Reading the interface between a minibinder and WrbA

The site on the bacterial flavoprotein WrbA poses a problem of mixed chemistry. A nonpolar patch, formed by a helix and neighbouring loops, lies among charged side chains, many of them glutamates. A binder has to cover the patch while leaving those charges either paired or in water. Here the binder is a helical miniprotein of 84 residues. Every structure and binding outcome described below comes from computational prediction, not from measurement.

Target sequence: MNARKRLLIVFHSQTGNTARLAEAVLRGAQRVEETDTELKRAFDTRSEDLLVSDGVLLGTPENFGYMSGALKDFFDRTYYACEGKLVGMPYAVFISAGNDGRGAVREIGRIANGYRWKSVAEALIVRNPIKDENLLAAEELGEAMAAGLAMGIF

Starting binder sequence: SAEIQRQIRETIGRIRMYRALIAKNQTKLAAVTGLYEGAKAALGPDAPETKELFALVRGTRSMISLIRFLLEDDQELLAELRRQ

Predicted structure:
């Protein structure tokens, strides 16, 4: 009777694009019955949410080569409370971008390295406008992450 | 140093585990793909049973891709550690 794994999806969205990806990620993750998945906006997410989580997915638009201010605020608010407590936390990212999205991925990676989290999947970068295959890819990311937690491969 | 050697051993262990999991999931993928193709031929692509099997095929492929990402990352790390 093992404790159920918890997957947290943290996102910010201004124009709805990232929210559409986040909802697709949630749909995919929810296909894995063994994993409890919660979707939260970055502004509503607290250190307590991270501390009970076994994995995290981070969603943001790319704004001027960087993550959204809301996602950065989430990191700023949670760093000290989580310092040293989430080493090896598996994470992956999904980005909605007008350009290539790599700046947001890189900068999230620098912060995640400070937390000593572990990148466990290739970042999903979706250039606008979002297409059906992008939503399918987001579902696949969510499902793979949730299944990976349930199987204990990370 | 002893620290580098320990990291090498741990990385090799994970690589072995990932390879075993990929092989296991490739076997599963072949099996569920066969079931999907049979259901598609017998019932059509839009039957509920066919759609359920397609989701299993897709999910199994996605899992293999995720494990490959982890494997490739550790293979690069191992090469870097050995250059120390």
């Amino acid at each position: 009777m093992n404790a159920r794994k918890r997957l947290l999806i943290v996102f910010h969205s201004q124009t709805g694009n990232t929210a559409r990806l986040a909802e697709a990620v949630l749909r995919g993750a929810q296909r894995v019955e063994e994993t409890d998945t919660e979707l939260k906006r970055a502004f509503d997410t607290r250190s307590e949410d991270l501390l009970v989580s076994d994995g995290v997915l981070l969603g943001t638009p790319e704004n001027f080569g960087y993550m959204s201010g809301a996602l950065k605020d989430f990191f700023d608010r949670t760093y000290y409370a989580c310092e040293g407590k989430l080493v090896g936390m598996p994470y992956a990212v999904f980005i909605s971008a007008g350009n290539d999205g790599r700046g947001a991925v890189r900068e999230i990676g620098r912060i995640a390295n400070g937390y000593r989290w572990k990148s466990v999947a290739e970042a999903l970068i979706v250039r606008n406008p979002i297409k059906d295959e992008n939503l399918l890819a987001a579902e696949e990311l969510g499902e793979a992450m949730a299944a990976g937690l349930a199987m204990g491969i990370f | 140093s002893a620290e580098i050697q320990r990291q090498i051993r741990e990385t090799i262990g994970r690589i072995r585990m990932y390879r075993a999991l990929i092989a296991k999931n490739q076997t599963k993928l072949a099996a569920v793909t066969g079931l999907y193709e049979g259901a598609k031929a017998a019932l059509g692509p839009d039957a509920p049973e066919t759609k359920e099997l397609f989701a299993l095929v897709r999910g199994t492929r996605s899992m293999i891709s995720l494990i490959r990402f982890l494997l490739e990352d550790d293979q690069e790390l191992l090469a870097e550690l050995r250059r120390q």

The starting binder meets WrbA mainly through its second helix, where all the mutations lie. Each mutant is made from the running best, initially the starting design, and compared with it.

Mutant 1. L66F puts an aromatic ring in place of binder Leu66, which rests against target Ala144 and Phe154. The predicted effect is negative, so leucine stays. The mutant has no reliable bound pose to inspect, but the ring may be too bulky for this space.

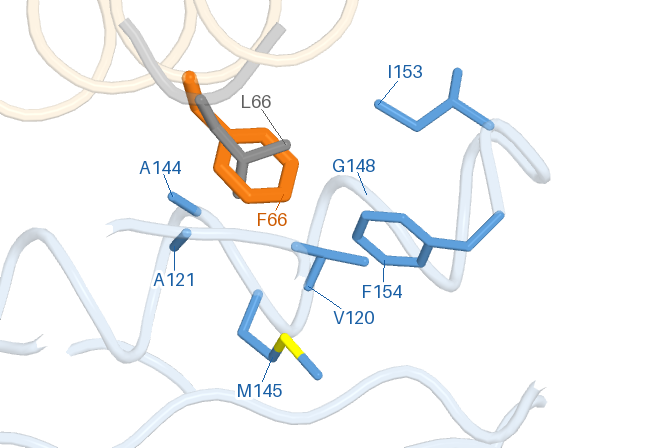
L66F with the old side chain in gray, the new one in orange and target residues, including Ala144 and Phe154, in blue. Here and below, any dashes link polar atoms that lie close in one sampled model; the text follows the consensus of the predictions, so the two can differ.

Mutant 2. R58T shortens binder Arg58, which forms a salt bridge with target Glu139, lies against Glu140 and sits near the like charge of Arg31. Predicted affinity is lower, and arginine is retained. No dependable pose emerges; losing the attraction to glutamate plausibly outweighs any relief from repulsion.

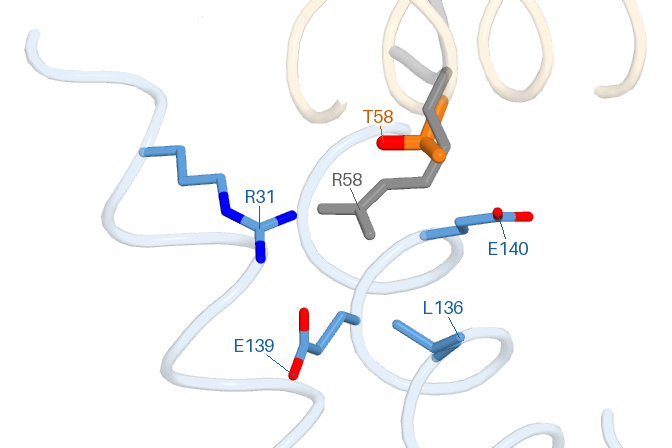
R58T beside target Arg31, Leu136, Glu139 and Glu140.

Mutant 3. F69S replaces binder Phe69, whose ring covers target loop residues Val120, Ala121 and Glu122. The predicted effect is strongly negative, and the mutation is dropped. The binder's placement becomes uncertain, probably because a small polar serine cannot cover the loop as the ring does.

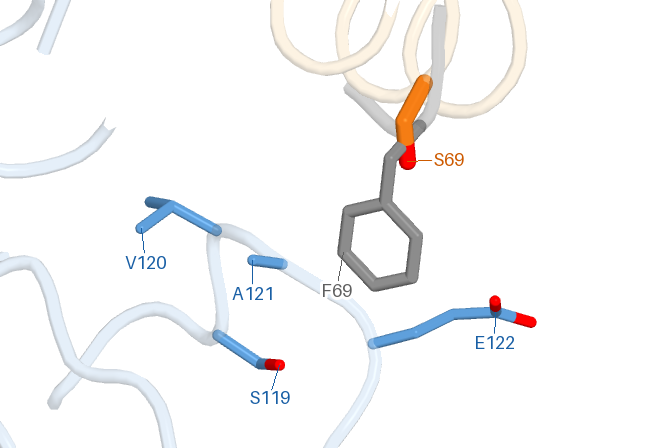
F69S at the target loop from Ser119 to Glu122.

Mutant 4. S62G removes the side chain of binder Ser62, which sits against target Glu140. Predicted affinity is much higher, and this becomes the running best. Gly62 only grazes target Glu140 and Ala144, while binder Arg58 now pairs with Glu140. A likely reading is that removing the side chain lets the two helices settle together more comfortably.

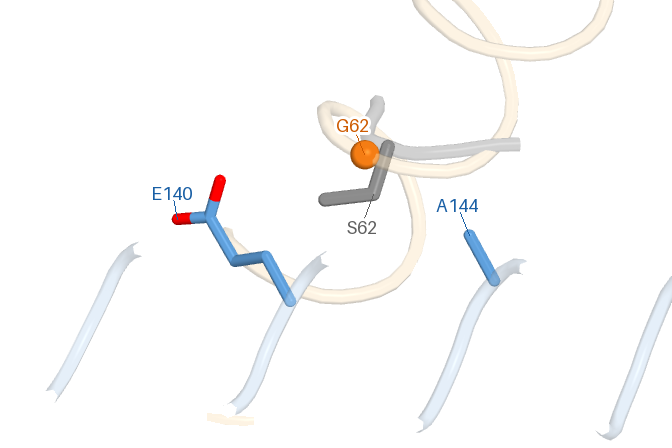
S62G opposite target Glu140 and Ala144.

Mutant 5. R58N puts a neutral amide in place of binder Arg58, which now lies along target Leu136 as well as pairing with Glu140. Predicted affinity is much lower, so arginine stays. Asn58 still touches Glu140, and binder Phe54 gains contact with Leu136, but this packing apparently cannot replace the salt bridge.

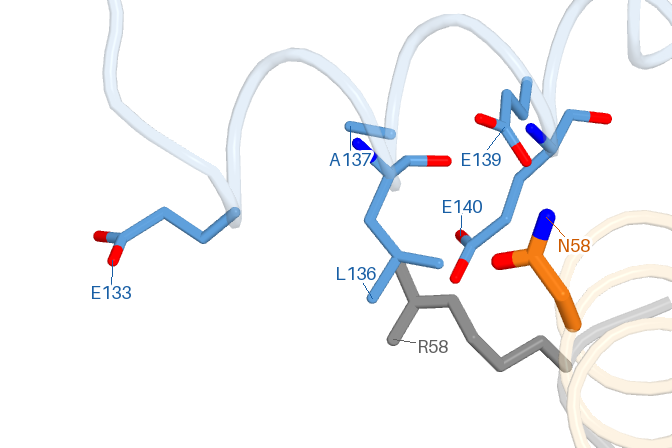
R58N with nearby target residues, including Glu133, Leu136 and Glu140.

Mutant 6. L56R gives a positive charge to binder position 56, where leucine has no lasting contact with the target. The predicted effect is positive, and the mutation joins S62G in the running best. Arg56 has no lasting contact either, so contacts do not explain the gain. Longer-range attraction to the acidic site is one possibility.

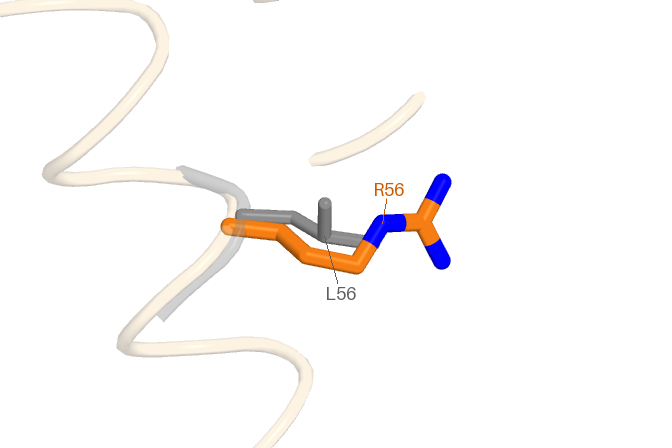
L56R, with no target residue near enough to be drawn.

Mutant 7. L66I exchanges binder Leu66, seated against target Ala144 and Phe154, for its isomer. The predicted effect is strongly negative, and leucine is kept. Ile66 retains those partners and adds target Ala121. Binder Glu52 also pairs with target Arg31, the binder's Gly62 backbone hydrogen-bonds to target Glu140, and binder Ile67 meets target Ile153. These added contacts do not explain the loss; branching next to the backbone may make the fit awkward.

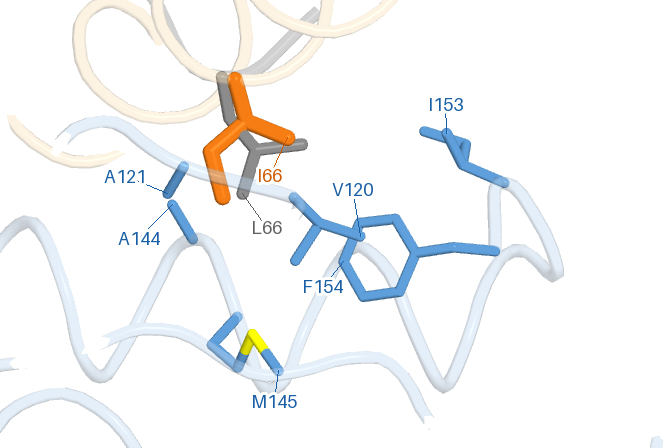
L66I among target residues including Ala121, Ala144, Ile153 and Phe154.

Mutant 8. L66M substitutes an unbranched chain for binder Leu66, again facing target Ala144 and Phe154. Predicted affinity is about the same, and the running best keeps leucine. Met66 holds both contacts and reaches target Met145. Its flexibility probably lets it adapt where phenylalanine and isoleucine fit less well.

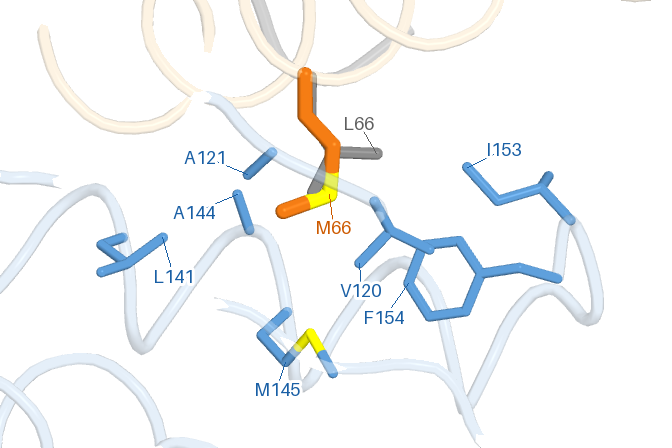
L66M with target neighbours including Ala144, Met145 and Phe154.

Mutant 9. G62N adds an amide side chain at binder Gly62, which lightly brushes target Glu140 and Ala144. Much lower predicted affinity leaves glycine in place. The mutant cannot be positioned with confidence. Together with the serine comparison, this suggests that there is little room for a side chain here.

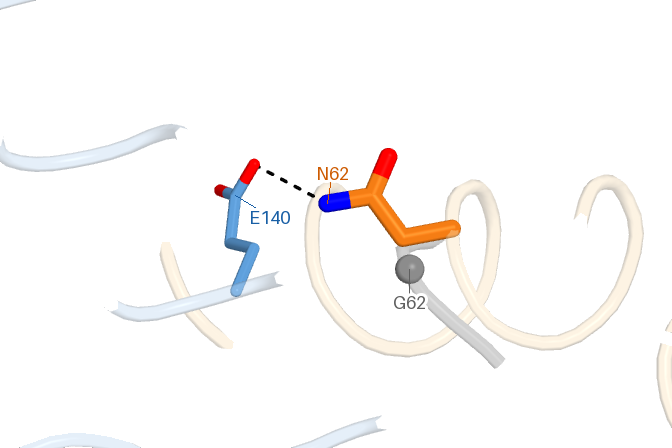
G62N next to target Glu140.

Mutant 10. D73N neutralizes binder Asp73, the salt-bridge partner of target Lys118. The predicted effect is roughly neutral, and aspartate stays. Asn73 merely skims target Ser119, and binder Arg14 now lies near the like charge of Lys118. The bridge seems to contribute little, as is common for ion pairs that compete with water.

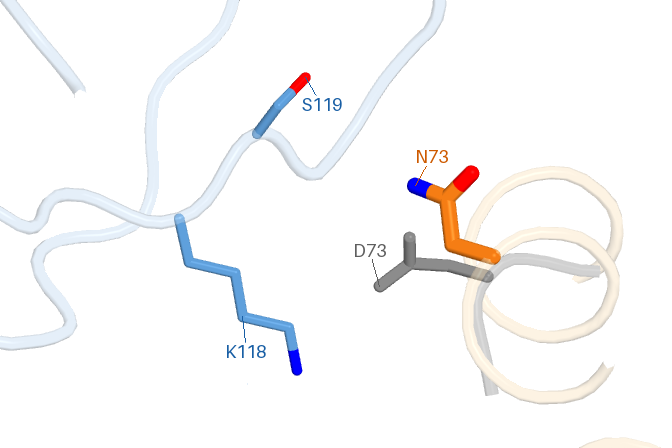
D73N near target Lys118 and Ser119.

Mutant 11. R58E reverses the charge of binder Arg58, which leans on target Leu136 and pairs with Glu140. Predicted affinity is far lower, and the mutation is discarded. There is no trustworthy pose, but repulsion between the new carboxylate and the target's glutamates is a likely cause.

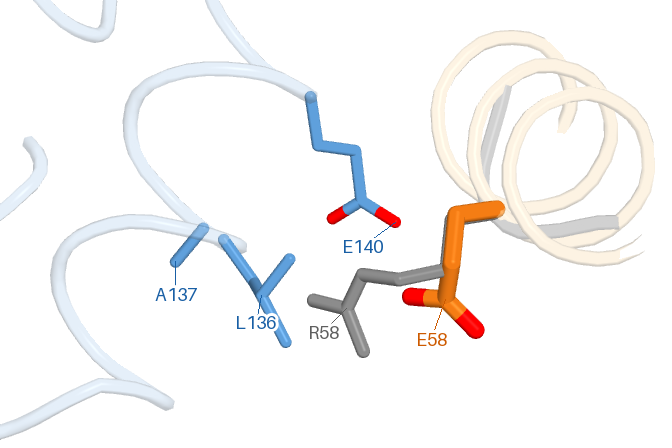
R58E facing target Leu136, Ala137 and Glu140.

Mutant 12. F69N trades the ring of binder Phe69, lying across target Val120, Ala121 and Glu122, for an amide. A large negative predicted effect leaves the running best unchanged. As with serine, the bound arrangement is unresolved, and both results suggest that this loop needs a broad nonpolar partner.

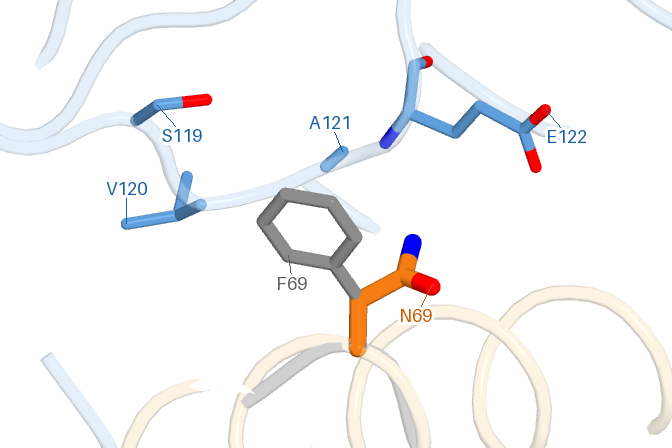
F69N laid onto the earlier design's pose, beside target Ser119 to Glu122.

Mutant 13. L70F enlarges binder Leu70, which nestles against target Val120, Ile153 and Phe154. Predicted affinity is much lower, so leucine remains. No clear binding mode is found. Since phenylalanine is also nonpolar, its size or rigid shape is the probable difficulty.

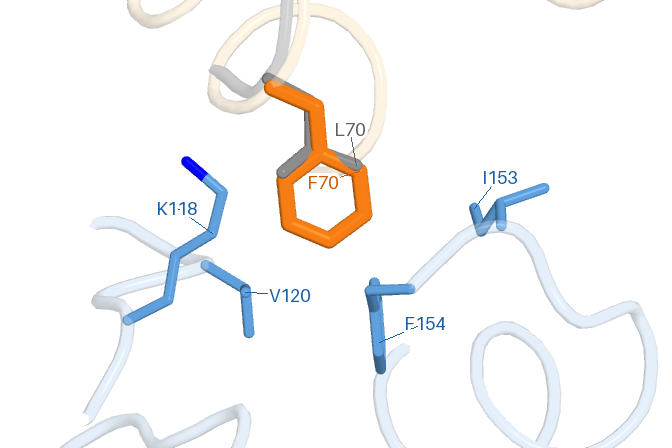
L70F laid onto the earlier design's pose, with target Lys118, Val120, Ile153 and Phe154.

Mutant 14. R58Y places a large neutral ring at binder Arg58, which contacts target Leu136 and bridges to Glu140. The predicted effect is strongly negative, and arginine is retained. Tyr58 touches both residues but cannot form an ion pair, which suggests that bulk is no substitute for positive charge here.

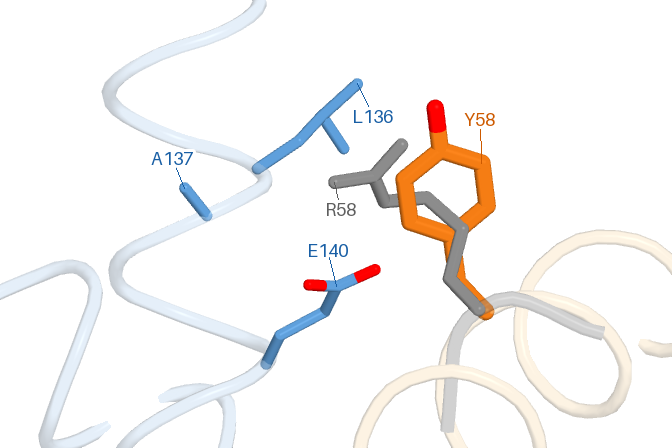
R58Y alongside target Leu136, Ala137 and Glu140.

Mutant 15. F54L trims binder Phe54, which makes only glancing contact with target Leu136. Predicted affinity is lower, so phenylalanine stays. Leu54 has no persistent target contact. The ring may help shield the edge of the interface, although so faint a contact is a weak explanation.

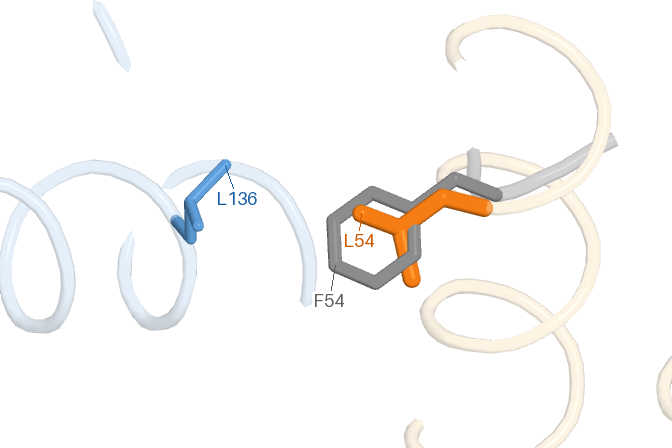
F54L near target Leu136.

Mutant 16. L70E introduces a carboxylate where binder Leu70 meets target Val120, Ile153 and Phe154. The predicted effect is large and negative, and the mutation is set aside. The mutant lacks a convincing pose, presumably because moving a charge out of water and against nonpolar side chains is costly.

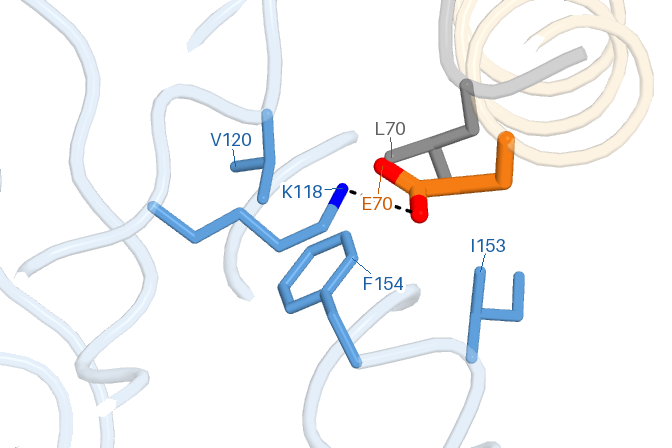
L70E with target Lys118, Val120, Ile153 and Phe154.

Mutant 17. S65K puts a long, positively charged side chain at binder Ser65, which has no regular partner on the target. Predicted affinity is higher, and the mutation is carried forward with L56R/S62G. Lys65 just reaches target Glu122. With no salt bridge evident, loose electrostatic attraction or lysine's greater preference for helices may account for the gain.

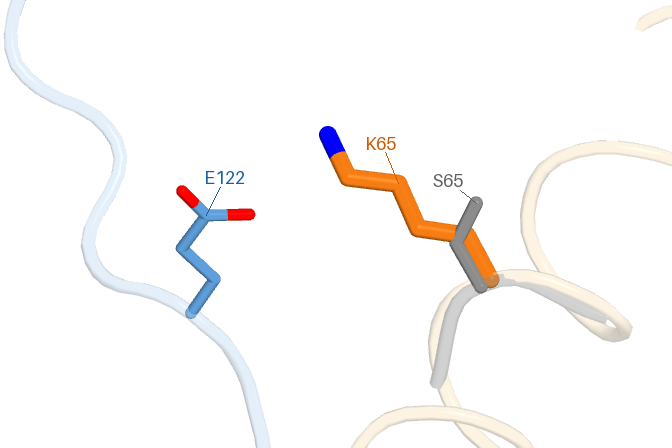
S65K beside target Glu122.

Mutant 18. D73N, now in the binder carrying Lys65, again removes the charge that pairs Asp73 with target Lys118. Predicted affinity is essentially unchanged, and the running best keeps aspartate. Asn73 once more brushes target Ser119, supporting the inference that this salt bridge is dispensable.

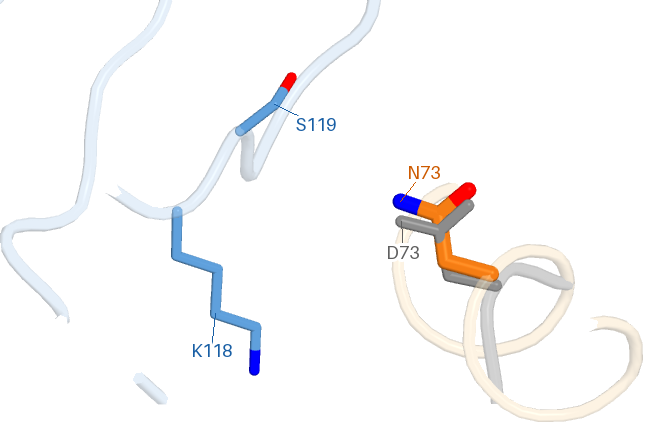
D73N shown with target Lys118 and Ser119.

Mutant 19. L70I shifts the branch point of binder Leu70, which in the running best contacts target Val120 and Phe154. There is little predicted change, so leucine stays. Ile70 keeps both partners and adds target Ile153, whose backbone also gains a hydrogen bond with binder Tyr18. This position appears to accept either aliphatic shape at the same volume.

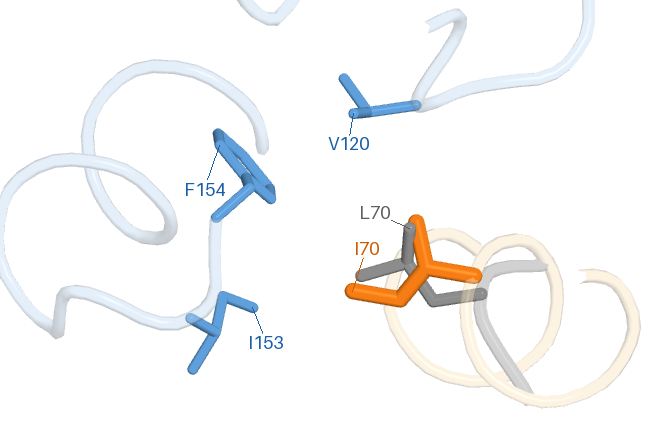
L70I among target Val120, Ile153 and Phe154.

The best design overall is L56R/S62G/S65K, with a confidently modelled interface and much higher predicted affinity than the start.

Final binder sequence: SAEIQRQIRETIGRIRMYRALIAKNQTKLAAVTGLYEGAKAALGPDAPETKELFARVRGTRGMIKLIRFLLEDDQELLAELRRQ

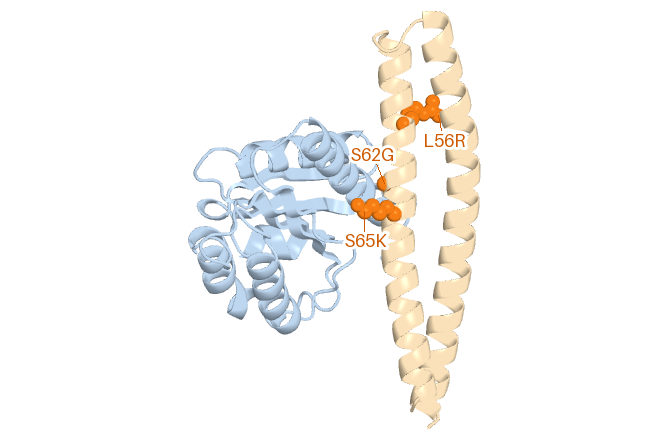
The whole final complex, with the target in pale blue, the binder in pale orange and the side chains that differ from the start as orange spheres.

The predictions favor a binder helix that lays a closely fitted nonpolar stripe across this site. Binder Leu66 meets target Ala121, Ala144 and Phe154, and can give way to methionine, whereas isoleucine and phenylalanine are disfavored. Binder Leu70 meets target Val120 and Phe154 and tolerates isoleucine, but neither phenylalanine nor glutamate. Binder Phe69 covers the target loop from Val120 to Glu122, where small polar replacements fare badly. Binder Met63 on target Ala144 and Ala147, and binder Leu21 on target Met151, complete the modelled packing, though neither is varied here.

Beside that stripe, the predictions favor glycine at binder position 62, where side chains seem to crowd the target helix, and phenylalanine over leucine at 54. They also favor binder Arg58, which in the final model pairs with target Glu133 and Glu140; every neutral or acidic replacement tried lowers predicted affinity. Arginine at binder position 56 and lysine at 65 help despite little or no direct contact, while the charge at 73 appears optional. The changes to avoid, by these predictions, are crowding position 62, making the nonpolar stripe polar or bulkier, and giving up the positive charge at 58.